# Nanobody substitutions against a MarR family repressor

The target is the MarR family 2-MHQ and catechol resistance regulon transcriptional repressor from Bacillota.

Target sequence: MQEDNYILIKMHRINSTIDRKTAHIAAQYGLTLGQFGVLEALYHAGDLTVGEVKEKILSTDGTIPVVVRNLVKCDLIRQRKDENDGRRHILSLTDKGREVIAKAYPENAVMIEQEMQVWNEEEKQTLVRLFKKFAR

Starting nanobody, numbered sequentially along the chain: QVQLQESGGGLVQAGGSLRLSCAASGSISSFFMIGWYRQAPGKQRELVAHSDHRGDTYYADSVKGRFTISRDNAKNTVYLQMNSLKPEDTAVYYCNAYVKKEEGYYASYWGQGTQVTVSS

Structure prediction before any mutation:
Amino acid sequence: MQEDNYILIKMHRINSTIDRKTAHIAAQYGLTLGQFGVLEALYHAGDLTVGEVKEKILSTDGTIPVVVRNLVKCDLIRQRKDENDGRRHILSLTDKGREVIAKAYPENAVMIEQEMQVWNEEEKQTLVRLFKKFAR
Amino acid sequence: QVQLQESGGGLVQAGGSLRLSCAASGSISSFFMIGWYRQAPGKQRELVAHSDHRGDTYYADSVKGRFTISRDNAKNTVYLQMNSLKPEDTAVYYCNAYVKKEEGYYASYWGQGTQVTVSS
Repeated sequence: MQEDNYILIKMHRINSTIDRKTAHIAAQYGLTLGQFGVLEALYHAGDLTVGEVKEKILSTDGTIPVVVRNLVKCDLIRQRKDENDGRRHILSLTDKGREVIAKAYPENAVMIEQEMQVWNEEEKQTLVRLFKKFAR
Repeated sequence: QVQLQESGGGLVQAGGSLRLSCAASGSISSFFMIGWYRQAPGKQRELVAHSDHRGDTYYADSVKGRFTISRDNAKNTVYLQMNSLKPEDTAVYYCNAYVKKEEGYYASYWGQGTQVTVSS
């Protein structure tokens, strides 16, 4: 039985559906999907280098510098040079950025919970266990 | 497991006040965030107010200036003071907490809800 391709296609479709809904929520706060991802990473983890943000949001390399520059321009984040490596920049939320993401993140989290209600608690725990087998 | 129990809902006239309570079975000072959502019939659940891990508070625009979230860490209880209530505030109010389990993974806990009905 050839379930492998079916699983891959469904994972892609679920991710696309969630991303589209997240983008809709982000737009209500004046954010692109990529901007939301950067703010979310900083909100959860605190200050991060550009490289750490890129790794956490799993986006392509080609868009992160533009997203960061635009967020700085909008005063939603700020950056400073890394004390230990002057080629790296550390990103942090401004007060304005923190206020935006503190409202947008919980709204997005509720949307994800609603989408995942197709599975009961046992099924979700099984999915988490199965995904961890694939991780890294 | 974190258990959340809401209380304080009821029927109130427009312009009146209510105070909701959410008692948690765990230490609320360790939560990433804890707060209140509401859901009216036929509508999606929406954020009302929350307090995050830094102690900062945030409010939906529709309730800002009328509602106040606060916490009592010693009692592991979060409160929602609702003043100047309007009929459009009628909903089931849910307590919600997010607790960090590991990097990139938060567990969400919900109370069973308490009904608030505001009559005109």

All structures and outcomes here come from computational predictions of the binding interface, and none is measured.

## CDR2 beside target E99, A102 and K103

Design 1 makes the substitution Y58R in the starting nanobody, the first working design. Binder Y58, in CDR2, rests against target E99 and A102. Is predicted binding diminished in the Y58R variant?

Result: Yes, greatly diminished. The variant cannot be placed reliably on the target, so its contacts are unknown. A flexible, charged side chain may be a poor replacement for a flat ring over the small, nonpolar A102. Y58 stays.

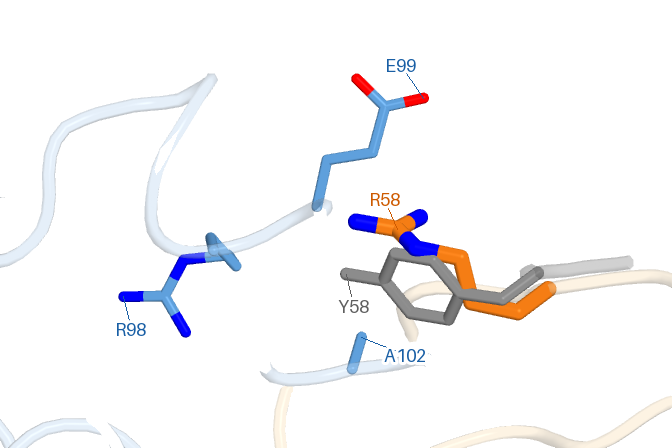
Y58R, with the old side chain in gray, the new one in orange, and target R98, E99 and A102 in blue. The close-ups each come from a single predicted structure, whose polar contacts are dashed; the text goes by what most predictions agree on, which may be fewer bonds.

Design 2 changes the next binder residue with Y59D. Y59 hydrogen-bonds to target K103 through its backbone. What is the predicted binding verdict on Y59D?

Result: Indifferent, with no real change. D59 only grazes K103, and the opposite charges form no salt bridge. Since the original contact uses the backbone, this side chain may matter little. The substitution is not kept.

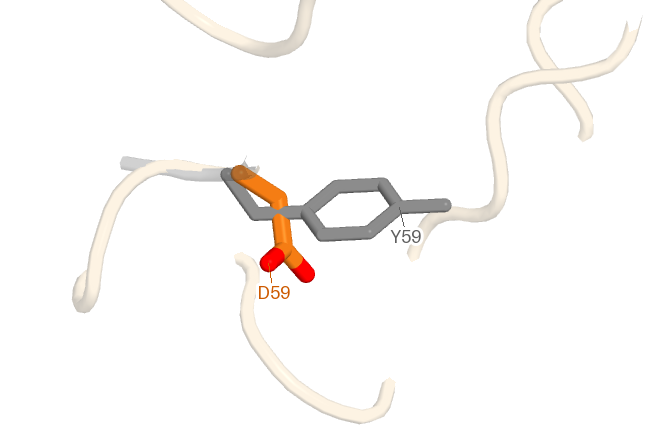
Y59D, with no target residue close enough to be drawn.

## The loops facing target Y43, H44 and E113

Design 3 combines F32M in CDR1 with Y98D in CDR3. Binder F32 lies against target Y43 and H44, while binder Y98 touches target A109 and hydrogen-bonds to E113. Would this variant be expected to outcompete the working design?

Result: No, it is predicted to lose by a wide margin, and no dependable bound arrangement emerges. Aspartate could be repelled by target E113, and methionine lacks the flat face of phenylalanine, but the two effects cannot be separated. Both substitutions are dropped.

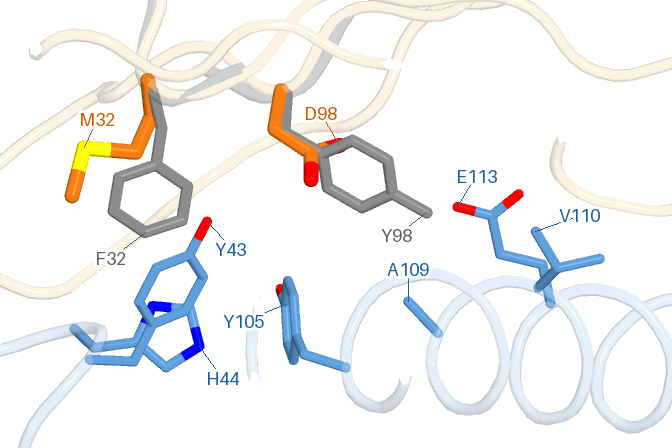
Y98D and F32M laid onto the earlier design's pose, with target Y43, H44, Y105, A109, V110 and E113.

Design 4 makes Y98H alone, placing a smaller ring where the binder's tyrosine meets target A109 and E113. Hypothetically, would Y98H make binding worse or better?

Result: Better, by prediction. H98 gives up those partners to lie against target Y105 and hydrogen-bond to it, while binder M33 loses contact with target Y43. Engaging the Y105 ring plausibly outweighs these losses. The Y98H variant becomes the working design.

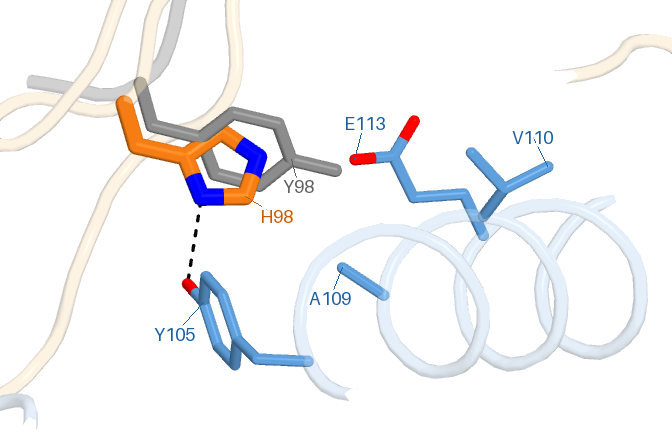
Y98H beside target Y105, A109, V110 and E113.

Design 5 pairs G55R with H98I. Binder G55, in CDR2, has no consistent target contact, and H98 has its ring contact and hydrogen bond with target Y105. Is predicted binding diminished in this variant?

Result: No, it is about the same. I98 still leans on Y105 without the hydrogen bond, and R55 finds no lasting partner. Binder M33 regains target Y43, while binder L47 loses target P106. Covering Y105 may matter more than hydrogen-bonding to it, although the paired substitution clouds that inference. Neither is kept.

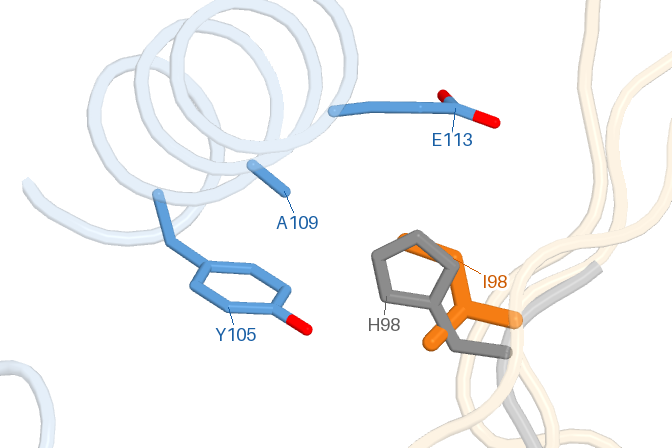
H98I beside target Y105, A109 and E113.

Design 6 combines F32S with D52W. In the working design, F32 touches target Y43, H44 and Y105, and D52 of CDR2 hydrogen-bonds to target Y43. What is the predicted binding verdict on this pair?

Result: Unfavorable, with much weaker binding and no trustworthy model of the complex. Serine removes a broad nonpolar surface, and tryptophan puts bulk in place of a small hydrogen-bond acceptor. Either could spoil the fit around Y43, and both are discarded.

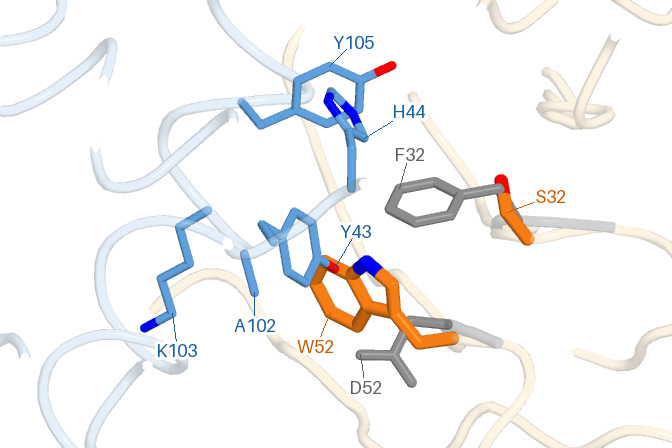
D52W and F32S laid onto the earlier design's pose, with target Y43, H44, A102, K103 and Y105.

## The middle of CDR3 and the neighboring loops

Design 7 makes K101R, exchanging one positive side chain for another in CDR3. Binder K101 has no persistent contact with the target. Would K101R be expected to outcompete the working design?

Result: Plausibly not; the two look evenly matched in the prediction. R101 also lacks a regular partner, so the interface probably registers little difference. K101 stays.

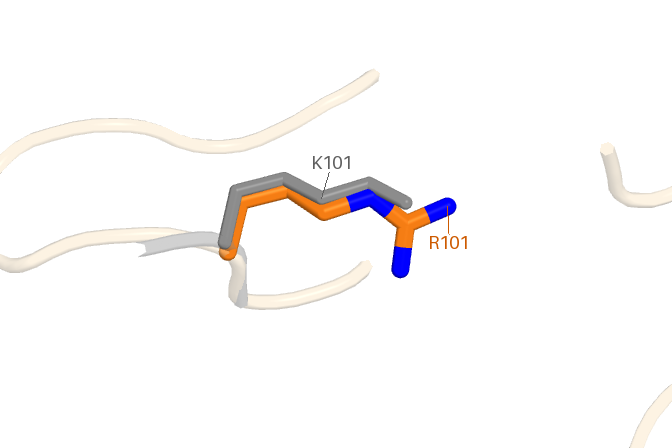
K101R, with no target residue near enough to appear.

Design 8 joins Y58K to K100N. In the working design, Y58 covers target A102, and K100 of CDR3 only brushes target H44. Hypothetically, would the pair make binding worse or better?

Result: Far worse, as modelled. N100 settles against H44 and hydrogen-bonds to its backbone, and binder D52 adds contact with target Y43. However, K58 holds no steady contact, binder H50 loses its hydrogen bond to the A102 backbone, and binder W110 leaves target V110. Design 1 makes the loss of Y58 the likelier cause, though it is not isolated here. Neither substitution is kept.

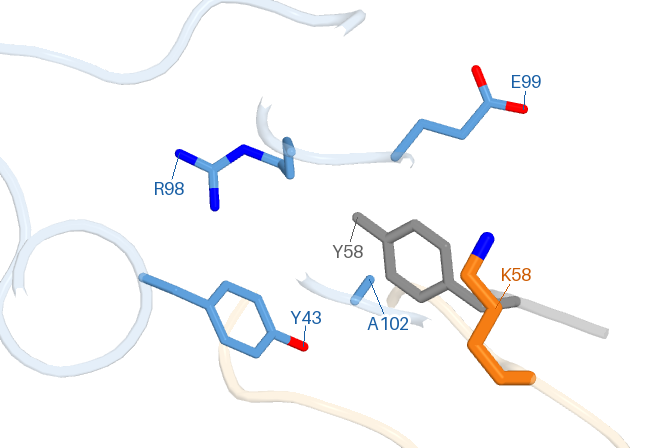
Y58K with target Y43, R98, E99 and A102.

Design 9 makes Y106L in CDR3. Binder Y106 sits against target H44 and hydrogen-bonds to its backbone. Is predicted binding diminished in the Y106L variant?

Result: No, it is essentially unchanged. L106 touches target H44 and Y105, while binder L47 loses target P106. The added nonpolar contact may offset the missing hydrogen bond. With no clear gain, Y106 stays.

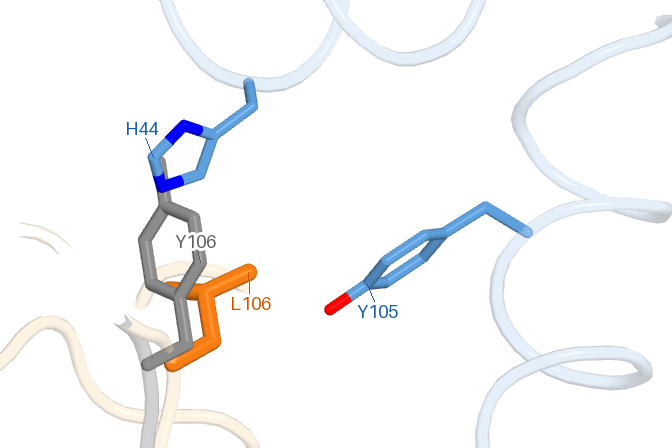
Y106L beside target H44 and Y105.

Design 10 makes M33Q in CDR1, where the binder's methionine nestles against target Y105 and P106. What is the predicted binding verdict on M33Q?

Result: Unfavorable, with weaker binding. Q33 keeps Y105 but loses P106, and the hydrogen bond from binder D52 to target Y43 disappears. Glutamine is about as long as methionine, but its polar amide is probably less suited to a surface of tyrosine and proline rings. M33 stays.

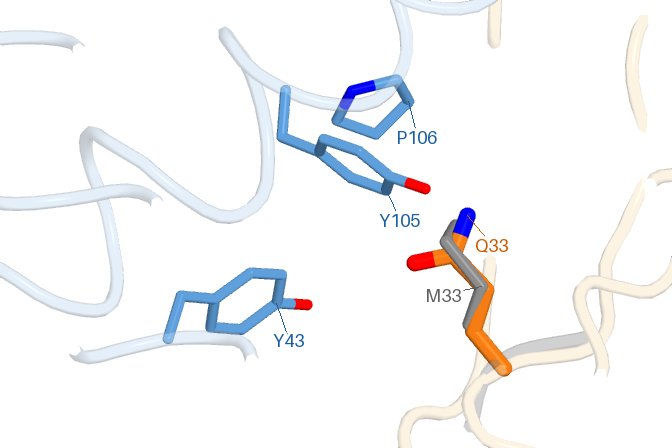
M33Q with target Y43, Y105 and P106.

Design 11 changes CDR2 with R54F and Y58E. Binder R54 lies against target R98, bringing two positive charges close together, and binder Y58 covers target A102. Would this variant be expected to outcompete the working design?

Result: No, it is predicted to lose heavily, and its position on the target is too uncertain to assign contacts. Any relief of charge repulsion at position 54 fails to rescue the pair. The outcome fits the idea that position 58 tolerates neither charge, although R54F could also contribute. Both are dropped.

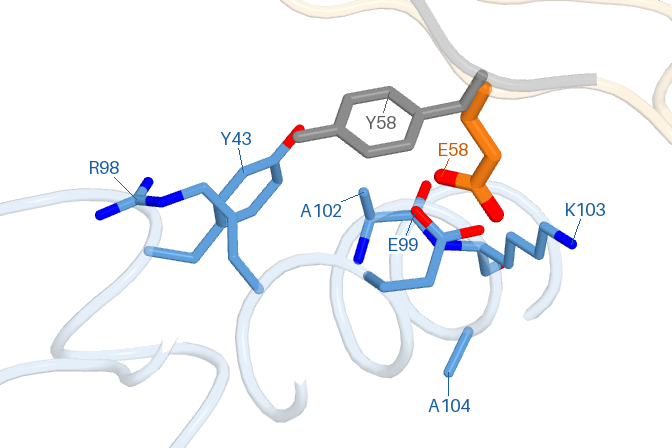
Y58E laid onto the earlier design's pose, with target Y43, R98, E99, A102, K103 and A104.

## CDR1 against target Y43, H44 and Y105

Design 12 adds a hydroxyl with F32Y and removes one with Y58F. Binder F32 contacts target Y43, H44 and Y105, and binder Y58 contacts target A102. Hypothetically, would these substitutions make binding worse or better?

Result: Worse, according to the prediction. Y32 touches and hydrogen-bonds to H44 but gives up Y43 and Y105. F58 lies against target R98, E99 and A102, and binder M33 regains target Y43. The narrower contact at position 32 is a plausible cost, but neither substitution is tested alone. Neither is carried forward.

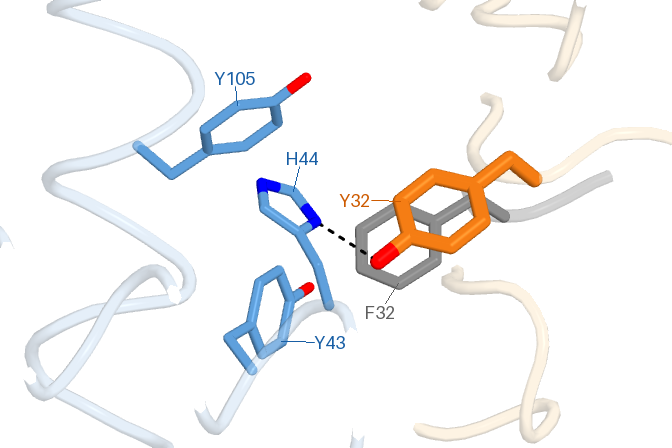
F32Y beside target Y43, H44 and Y105.

Design 13 makes F32L alone, putting a branched nonpolar side chain where the binder's ring meets target Y43, H44 and Y105. Is predicted binding diminished in the F32L variant?

Result: Yes, diminished. L32 reaches the same target residues, but binder D52 loses its hydrogen bond to Y43, and binder L47 loses target P106. Leucine may fill this aromatic cluster less snugly than phenylalanine, so keeping the same partners need not preserve the fit. F32 stays.

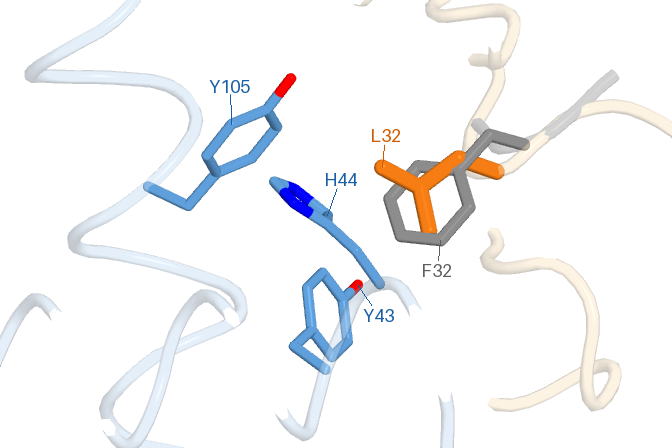
F32L beside target Y43, H44 and Y105.

## Across the site, from target Y43 to E113

Design 14 combines D52S with S108N. Binder D52 hydrogen-bonds to target Y43, and binder S108, in CDR3, hydrogen-bonds to target E113. What is the predicted binding verdict on this pair?

Result: Unfavorable, with much weaker binding. Both hydrogen bonds vanish, leaving S52 and N108 in only glancing contact with those partners, and binder W110 loses target V110. Hydrogen bonds depend on reach and angle, which may explain why other polar residues fail to stand in. The cost cannot be divided between the substitutions, and both are discarded.

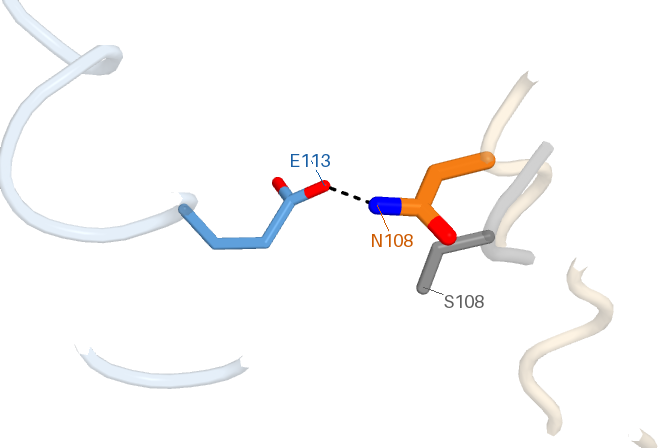
S108N beside target E113.

Design 15 pairs F32T with Y106D. Binder F32 meets target Y43, H44 and Y105, while binder Y106 touches H44 and bonds to its backbone. Would this variant be expected to outcompete the working design?

Result: No, it is predicted to fall far behind, with no convincing placement on the target. Replacing both rings with small polar groups probably strips away much of the packing around H44. The working design is unchanged.

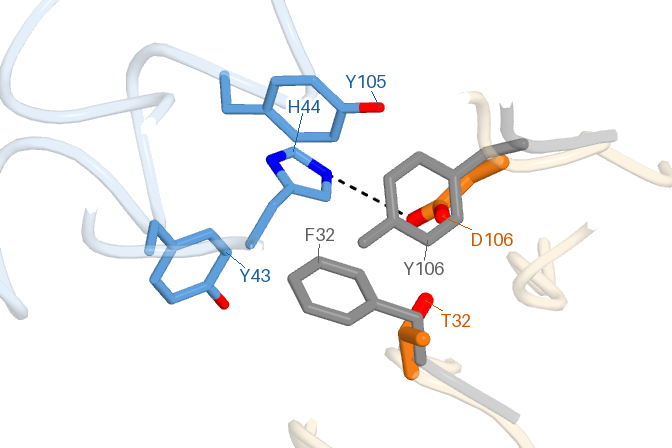
F32T and Y106D with target Y43, H44 and Y105.

Design 16 combines F32Y with H50W. Binder F32 sits among target Y43, H44 and Y105, and binder H50, in CDR2, hydrogen-bonds to the backbone of target A102. Hypothetically, would the pair make binding worse or better?

Result: Worse, as computed. Y32 again confines itself to H44, with contact and a hydrogen bond. W50 trades the A102 bond for contact with target P106. Binder M33 regains target Y43, and binder W110 loses target V110. Either enlarged side chain may be giving up more than it gains, and neither is kept.

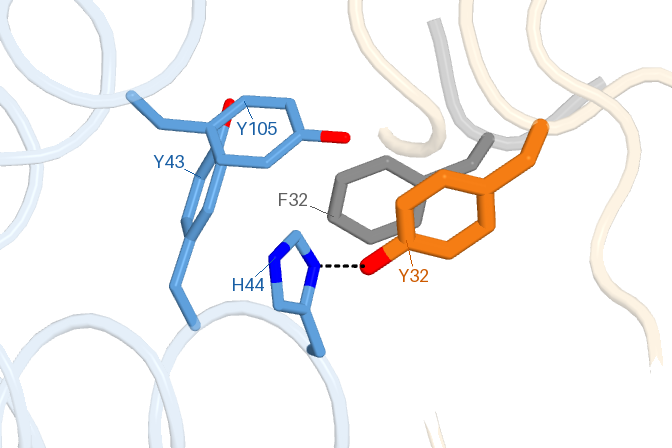
F32Y with target Y43, H44 and Y105.

Design 17 pairs G55D with H98R. Binder G55 has no regular target partner, and binder H98 touches and hydrogen-bonds to target Y105. Is predicted binding diminished in this variant?

Result: No, it is enhanced. Binder R98 lies along Y105 and forms a salt bridge with target E113, while D55 makes no lasting contact. Binder M33 regains target Y43, binder K64 forms a salt bridge with target E99, and binder Y106 hydrogen-bonds to the target H44 side chain. Binder L47 loses target P106. Arginine's ability to cover a ring and still reach a negative charge is the likely benefit, though a contribution from G55D cannot be excluded. Both substitutions enter the working design.

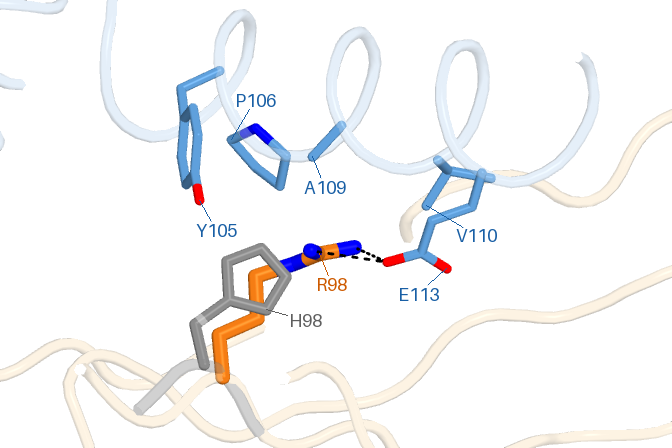
H98R with target Y105, P106, A109, V110 and E113.

## The whole interface

Design 17 is the best overall, differing from the start by G55D and Y98R. It is predicted to bind far better than the starting nanobody, with moderate confidence in the modelled interface.

Final sequence: QVQLQESGGGLVQAGGSLRLSCAASGSISSFFMIGWYRQAPGKQRELVAHSDHRDDTYYADSVKGRFTISRDNAKNTVYLQMNSLKPEDTAVYYCNARVKKEEGYYASYWGQGTQVTVSS

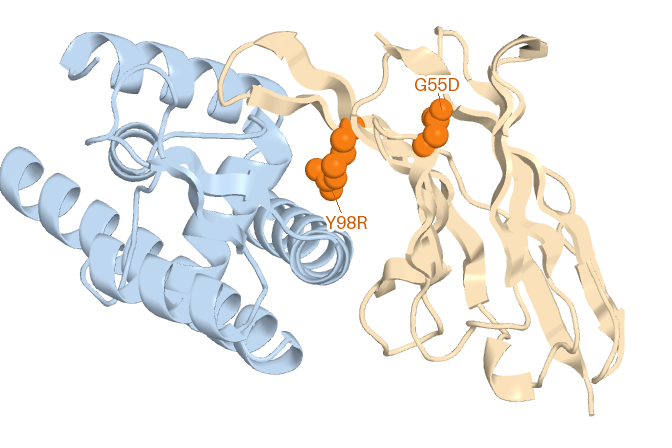
The final complex, with the target in pale blue, the binder in pale orange, and the side chains of G55D and Y98R as orange spheres.

Around target Y43, H44 and Y105, the predictions favor phenylalanine at binder position 32, methionine at 33 and a hydrogen-bonding aspartate at 52. Binder position 106 accepts tyrosine or leucine against H44. At binder position 98, they favor a side chain that reaches target Y105, and the best design uses an arginine that also pairs with target E113.

Along the target helix from E99 to E113, the favored design keeps the ring of binder Y58 over A102 and the hydrogen bond from binder H50 to the A102 backbone. Binder S108 and W110 hydrogen-bond to target E113, and binder Y37 and W110 cover target V110. Binder D61, K64 and E103 form salt bridges with target K103, E99 and K56, respectively, although their value is untested.

The predictions argue against a charged residue at binder position 58, a polar amide at 33 and even a conservative replacement of F32. Pairs of substitutions that remove the hydrogen bonds of binder H50, D52 or S108 also fare poorly, while Y59D and K101R make little difference. Overall, they favor adding a complementary charge while preserving the packing against the target's aromatic rings.